Designing a minibinder against ADP-ribosylation factor-like protein 6

The target is ADP-ribosylation factor-like protein 6 from Ciona intestinalis.

Target sequence: MGHIMTRLLQKRRETVLMLGLKNSGKTTILYKLLTGKKILSVPTFGFNMEILPFNDIELDVMDVGGGEKMVPLWKHYLITAAAIVYVLDCNDWGRMNENKELIEDILSRPERKGVPLLVIVNKAENMTRPMTSGHFQEKLDLNSNTRGRKYKVQFVSAETGTGVVEAFTWLCAVLGSGH

Starting binder: DREQRRRRRRILGALQRFRRKDRRSVARTRAAIASGDADAETREDFESQQEFDRQLSQRIAQLERELAASQ

The two are predicted to dock like this:
Amino acid sequence: MGHIMTRLLQKRRETVLMLGLKNSGKTTILYKLLTGKKILSVPTFGFNMEILPFNDIELDVMDVGGGEKMVPLWKHYLITAAAIVYVLDCNDWGRMNENKELIEDILSRPERKGVPLLVIVNKAENMTRPMTSGHFQEKLDLNSNTRGRKYKVQFVSAETGTGVVEAFTWLCAVLGSGH
Amino acid sequence: DREQRRRRRRILGALQRFRRKDRRSVARTRAAIASGDADAETREDFESQQEFDRQLSQRIAQLERELAASQ
């Protein structure tokens, strides 16, 4: 009796790794999810971590810096991730191939087998080229790189908040389903 | 302020779980290198892996000090 009741009352905890190049708007998305709560002080070694409750799941969101010194370290964060959120700027065409290569590298590593991927296409309110999610799927070669893992491309405006809750609702549903 | 301490404790717990995984990974890599079972990519990455382990431990220690100071 007590053992079964304890399991029914326990909230699942899952770690989500937020990655993206500098100036993708990644940290602003985290602020919008916190809704009036202050992010803890910036750590000296380049990541922020926050707890985000979503119904029966608590997300430990690890927002890792996207600067040149931090990008080579992303691979070491992967062992803790139950899901990956990759954030990019919809207008940053000069770095789109770099985003593709980083996603490919992240997903090719053996310890990342089967974890879901959420690609956030940020700053969508300012999109200068009319692109669909299919265009970004093709541009980033996601069908090939994901190799059957669940993924979603979500347009988001971190500035207005549009799309942010929808993106993380999808992610929590995938994490809750076990597949 | 009490709520902020709870958040910090929960974050510390998550980082400590991460460090356990990271330390097991470092130990496996060290053993593979010592036995000659590691490939070239693993050998090249090991210095970076060790630097990451130091940074994670440093963040944990900093958060522990902040929690102790706020009591």
């Amino acid at each position: 009796m007590g053992h079964i009741m304890t399991r029914l009352l326990q909230k699942r905890r899952e770690t989500v790794l937020m990655l993206g190049l500098k100036n993708s708007g990644k940290t602003t998305i985290l602020y919008k999810l916190l809704t009036g709560k202050k992010i803890l002080s910036v750590p000296t070694f380049g990541f922020n971590m926050e707890i985000l409750p979503f119904n029966d799941i608590e997300l430990d969101v690890m927002d890792v810096g996207g600067g040149e010194k931090m990008v080579p370290l992303w691979k070491h964060y992967l062992i803790t991730a139950a899901a990956i959120v990759y954030v990019l700027d919809c207008n940053d065409w000069g770095r789109m191939n770099e985003n593709k290569e980083l996603i490919e590298d992240i997903l090719s590593r053996p310890e990342r087998k089967g974890v879901p991927l959420l690609v956030i296409v940020n700053k969508a309110e300012n999109m200068t080229r009319p692109m669909t999610s299919g265009h970004f799927q093709e541009k980033l070669d996601l069908n090939s790189n994901t190799r059957g893992r669940k993924y979603k491309v979500q347009f988001v405006s971190a500035e207005t908040g549009t799309g942010v809750v929808e993106a993380f609702t999808w992610l929590c549903a995938v994490l809750g389903s076990g597949h | 302020d009490r709520e902020q301490r709870r958040r910090r404790r929960r974050i510390l717990g998550a980082l400590q779980r991460f460090r356990r995984k990271d330390r097991r990974s470092v130990a496996r890599t060290r053993a593979a290198i010592a036995s000659g079972d590691a490939d070239a990519e693993t050998r090249e990455d090991f210095e970076s892996q060790q630097e990451f382990d130091r940074q994670l431990s440093q963040r944990i220690a900093q958060l522990e000090r902040e929690l102790a100071a706020s009591q």

Nothing here is measured: all structures and effects on binding are computed predictions.

The first candidate, R7Q/F18W/R59A, is predicted to weaken binding severely. In the starting binder, Arg7 pairs with target Glu50, Phe18 rests against target Met62, Tyr77, Ile79 and Thr80, and Arg59 lies on target Phe45 and Phe47. The candidate cannot be placed reliably, so no single swap can be blamed. The start remains the parent sequence, the best design so far.

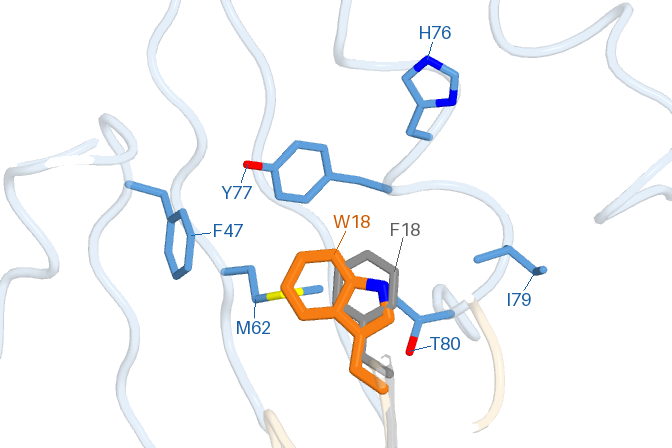
F18W near target Met62, Tyr77 and Thr80, with the old side chain gray, the new one orange and target residues blue. Each close-up shows one of several predicted models, with close polar atoms joined by dashes; the description keeps to bonds found in a majority of the models.

F18D/R59I/E66D scores far below the parent sequence and also lacks a dependable binding geometry. Binder Glu66 has no stable contact to lose, so likelier causes are a charge placed beside hydrophobic target Met62 or the loss of binder Arg59.

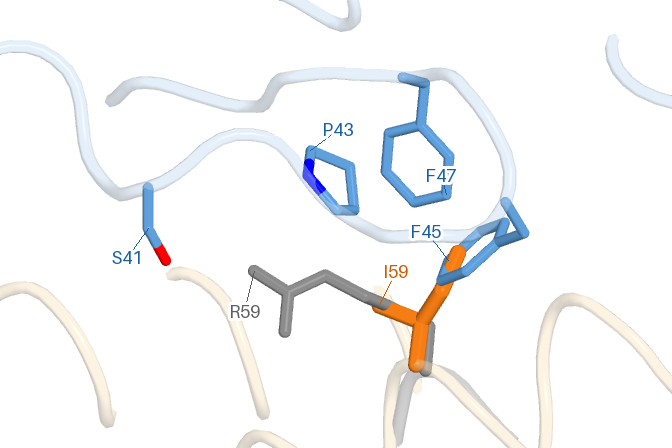
R59I, overlaid on the parent's pose, near target Phe45 and Phe47.

F52W/R59K is expected to reduce affinity greatly. Binder Trp52 gains a hydrogen bond to target Tyr77 but loses the old ring's contact with target His76. Binder Lys59 bonds to the backbone of target Phe47 but leaves target Phe45. The new polar contacts apparently do not repay the lost packing.

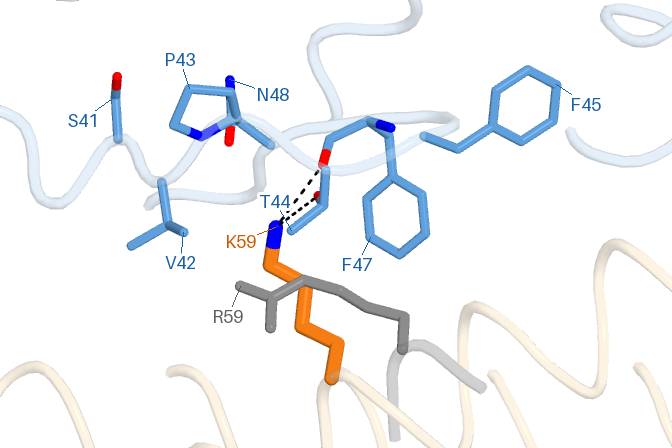
R59K beside target Phe45 and Phe47.

D22Y/S25H outperforms in silico and becomes the parent sequence. Both original side chains only graze target Ile79, whereas both new rings pack against it. Binder Tyr22 also leans on target His76 and hydrogen-bonds to it. The larger residues plausibly cover surface the short ones cannot reach, although binder Gln49 loses its contact with that histidine.

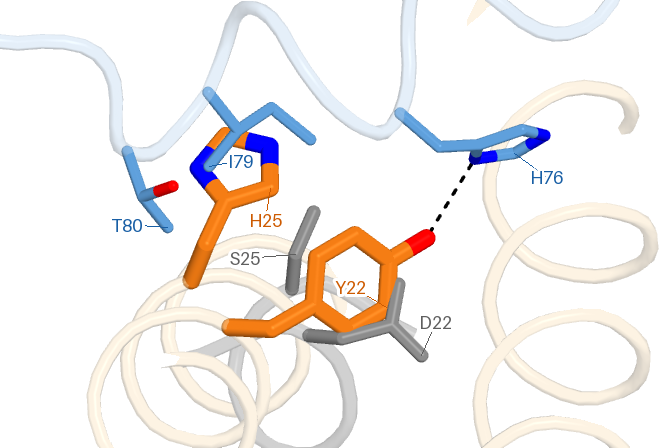
D22Y and S25H with target His76, Ile79 and Thr80.

F18W/H25G is predicted to be harmful. Binder Trp18 keeps the phenylalanine's partners and adds a hydrogen bond to target Thr80, while Gly25 all but releases target Ile79. The cost may lie in that lost packing, the indole's bulk or glycine's poor support for a helix.

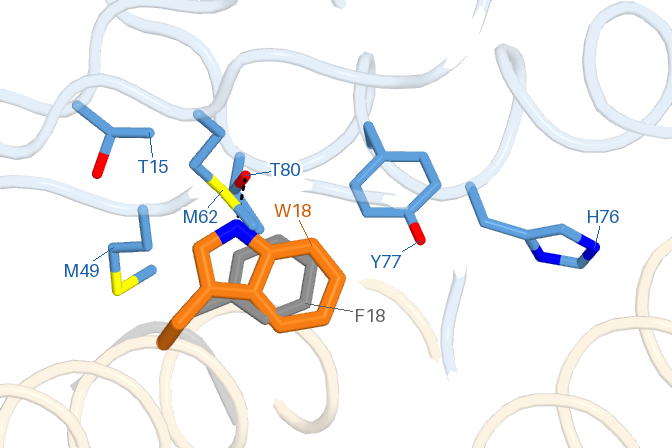
F18W among target Met62, Tyr77 and Thr80.

With R7D/L15V, predicted binding is essentially unchanged, and the parent sequence stays. Binder position 7 gives up its salt bridge to target Glu50 and its hydrogen bond to the target Lys38 backbone. Binder Val15 retains target Met49 but not Phe47. These contacts may be dispensable, or offset by a new hydrogen bond from binder Lys21 to target Thr15.

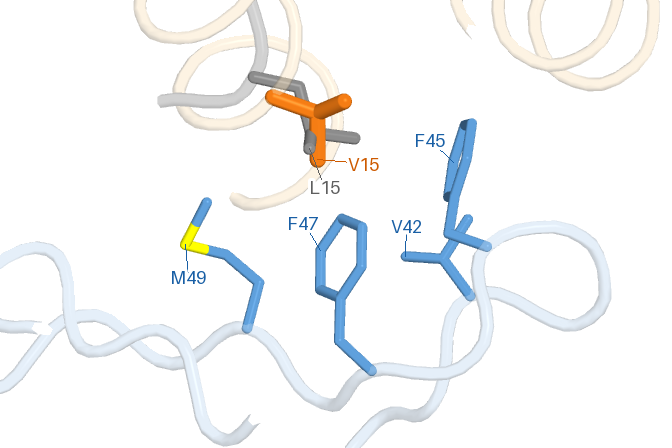
L15V near target Phe47 and Met49.

F18V/D37R/F52Y is expected to enhance affinity, and all three swaps carry forward. Binder Val18 keeps target Met62 and Thr80 but no longer reaches Tyr77. Binder Tyr52 covers target His76 and Tyr77 as phenylalanine does, and Arg37, in the binder's loop, makes no lasting contact. A smaller residue at 18 may let the first helix settle better, but its share is not isolated.

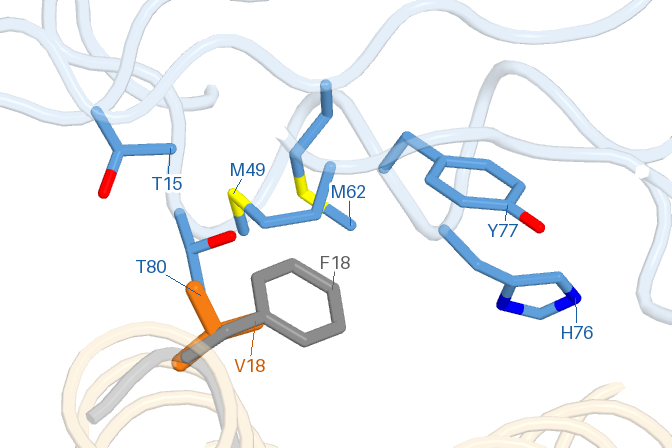
F18V among target Met62, Tyr77 and Thr80.

The candidate H25A/S48T scores below the new parent sequence. Binder Thr48 preserves serine's hydrogen bond to target His76 and adds contact with target Leu73, but binder Ala25 scarcely reaches target Ile79. Since alanine suits a helix, lost packing is the likelier explanation.

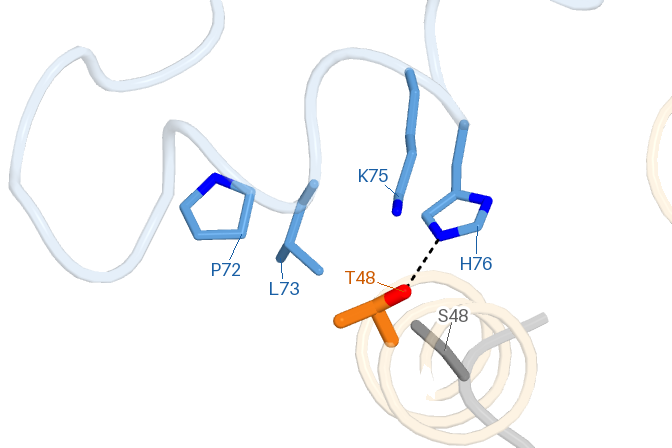
S48T beside target Leu73 and His76.

Q55M/Q58A, on the binder's second helix, is predicted to strengthen binding and joins the parent sequence. Where binder Gln55 only brushes target Phe45, methionine lies against both Phe45 and Phe47. Binder Ala58 and Gln62 also come to rest on target Phe45. A flexible nonpolar chain and a small neighbor seem well suited to these aromatic rings.

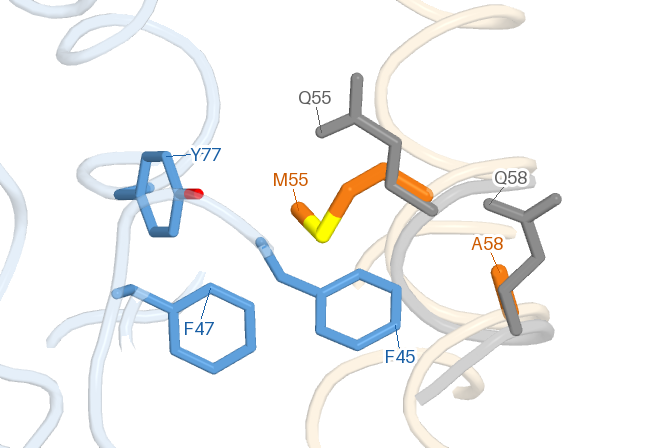
Q55M and Q58A with target Phe45, Phe47 and Tyr77.

Q4L/S48E is predicted to be harmless but no improvement, and is not kept. Binder Leu4 makes fuller contact with target Leu40, and binder Glu48 adds a salt bridge to target Lys75. Lost contacts, from binder Gln49 to target His76 and binder Leu56 to target Phe47, may cancel these gains.

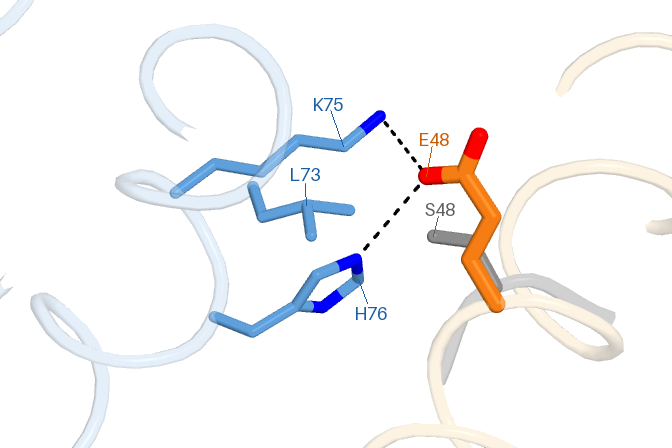
S48E near target Leu73, Lys75 and His76.

V18F/D45Y/Q49F underperforms heavily in silico. Binder Phe18 regains target Tyr77 and binder Phe49 stays on target His76. Binder Tyr45 trades a salt bridge with target Lys75 for packing, though binder Glu41 takes up the charge. Meanwhile binder Tyr22 loses its hold on target His76 and Ile79, suggesting that the added bulk disturbs the neighboring fit.

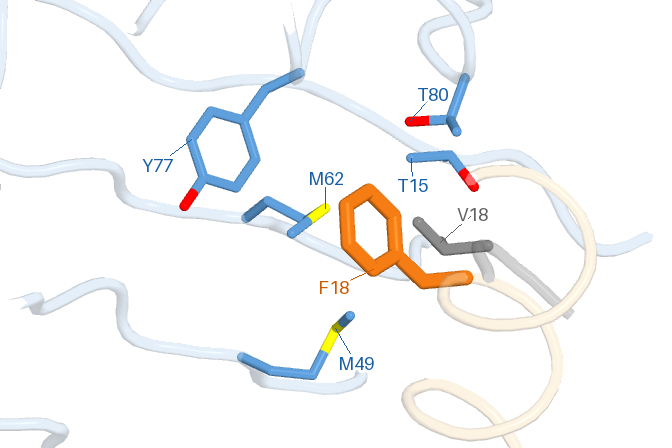
V18F among target Met62, Tyr77 and Thr80.

For R7M/D45G, the prediction is weaker binding. The salt bridges to target Glu50 and Lys75 both vanish, with binder Met7 touching target Ile51 instead. Binder Met55 also moves from target Phe45 and Phe47 to Met70. Because an earlier candidate tolerates losing binder Arg7, suspicion falls more on the glycine in the second helix.

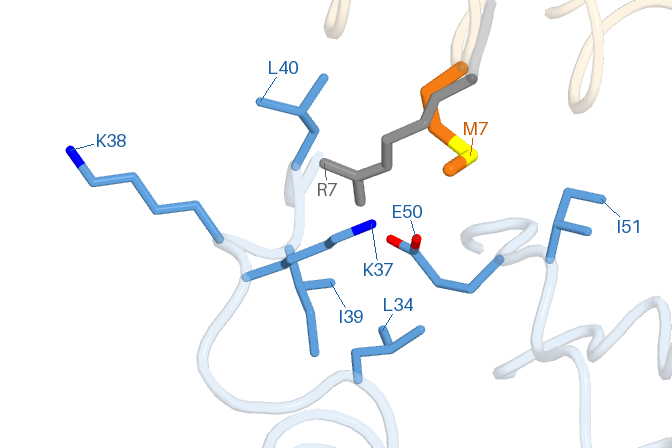
R7M near target Lys38, Glu50 and Ile51.

A14S/A58R scores about level with the parent sequence and is set aside. Binder Ser14 adds hydrogen bonds to target Arg13 and Asp60, and binder Arg58 still touches target Phe45. The new bonds may do little more than replace bonds to water.

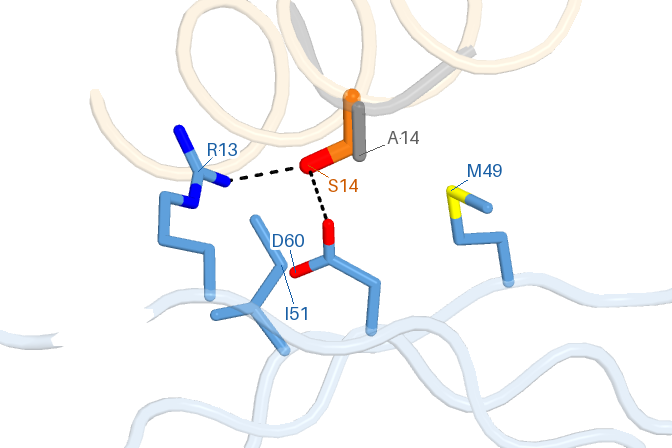
A14S beside target Arg13, Met49 and Asp60.

Q4W/Y22S is expected to reduce affinity. Binder Trp4 finds no lasting partner, and Ser22 forfeits the tyrosine's contacts with target His76 and Ile79. Binder Met55 also slips off target Phe45. The result fits a need for reach at position 22.

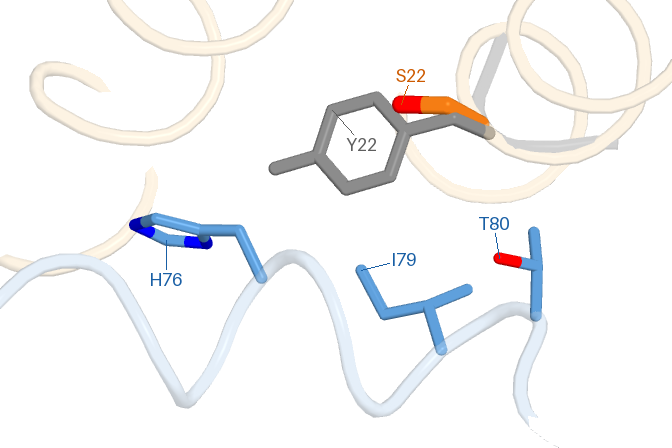
Y22S with target His76, Ile79 and Thr80.

R7L/H25I/R59F scores far below the parent sequence. The replaced residues engage target Glu50, Ile79 and Phe45 respectively, but no trustworthy complex emerges to show what their hydrophobic substitutes do.

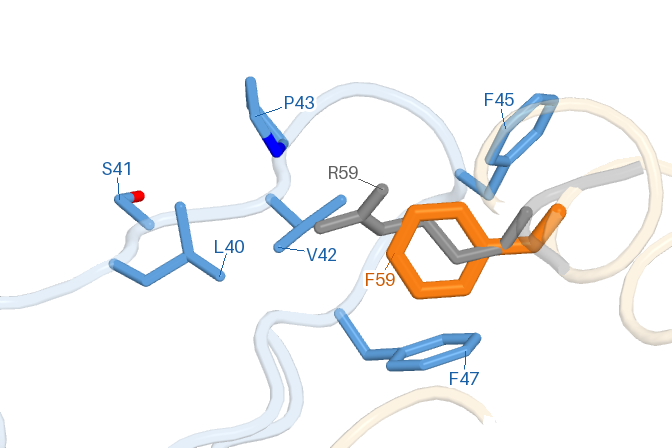
R59F near target Pro43, Phe45 and Phe47.

V18W/Y52F is predicted to be very harmful. Binder Trp18 adds contacts with target His76 and Tyr77 and a hydrogen bond to Thr80, binder Phe52 keeps the tyrosine's partners, and binder Gln49 leaves target His76. These contacts do not explain so large a drop, though crowding by the indole is plausible.

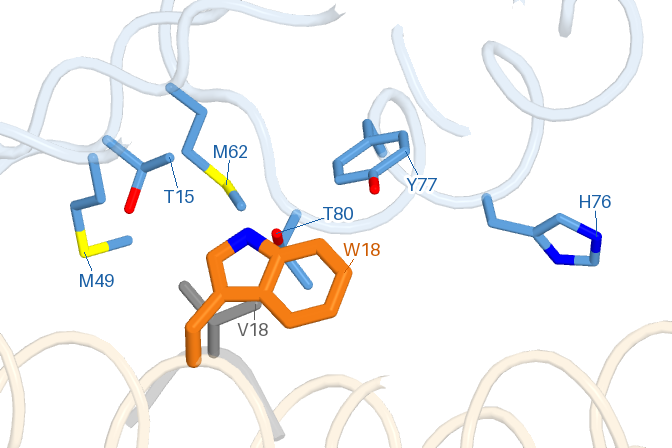
V18W among target Met62, His76, Tyr77 and Thr80.

I11T/M55F/L56V underperforms in silico. Binder Thr11 loses target Ile51, and binder Phe55 abandons target Phe45 and Phe47 for Leu73, while binder Val56 stays on target Phe47. Either loss of nonpolar packing could be responsible.

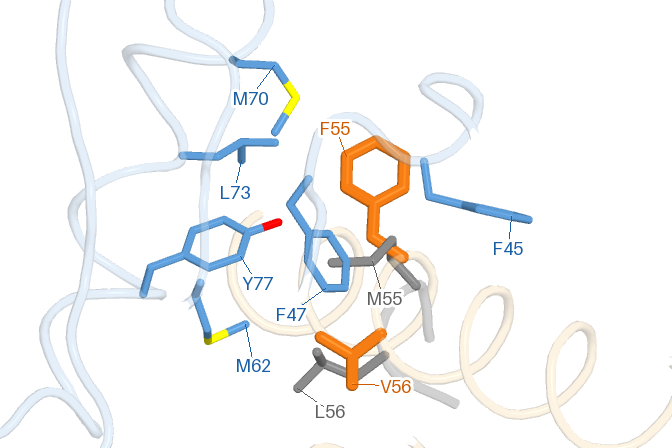
M55F and L56V near target Phe45, Phe47 and Leu73.

The best design overall carries F18V/D22Y/S25H/D37R/F52Y/Q55M/Q58A and scores far above the start in silico.

Final binder: DREQRRRRRRILGALQRVRRKYRRHVARTRAAIASGRADAETREDFESQQEYDRMLSARIAQLERELAASQ

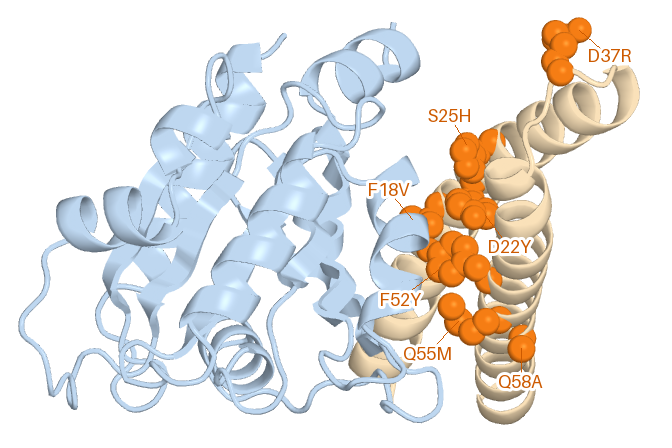
The final complex, with the target pale blue, the binder pale orange and side chains that differ from the start as orange spheres.

The predictions favor two helices that cover the target's nonpolar patches with well-sized side chains, although no swap is tested alone. On the binder's first helix, aliphatic Ile11 and Leu15 meet the target strands around Met49, a compact Val18 sits against target Met62 and Thr80, and rings at 22 and 25 reach target Ile79, with Tyr22 also bonding to target His76. On the second helix, the favored residues are an acidic Asp45 facing target Lys75, an aromatic Tyr52 over target His76 and Tyr77, and a flexible Met55 across target Phe45 and Phe47, with binder Arg59 alongside.

The predictions argue against tryptophan at binder positions 18 and 52, aspartate at 18, small residues at 22 and 25, and glycine within the helices. Every candidate that replaces binder Arg59 scores far lower. Extra hydrogen bonds or salt bridges bring no dependable predicted gain, particularly when existing packing is lost in exchange.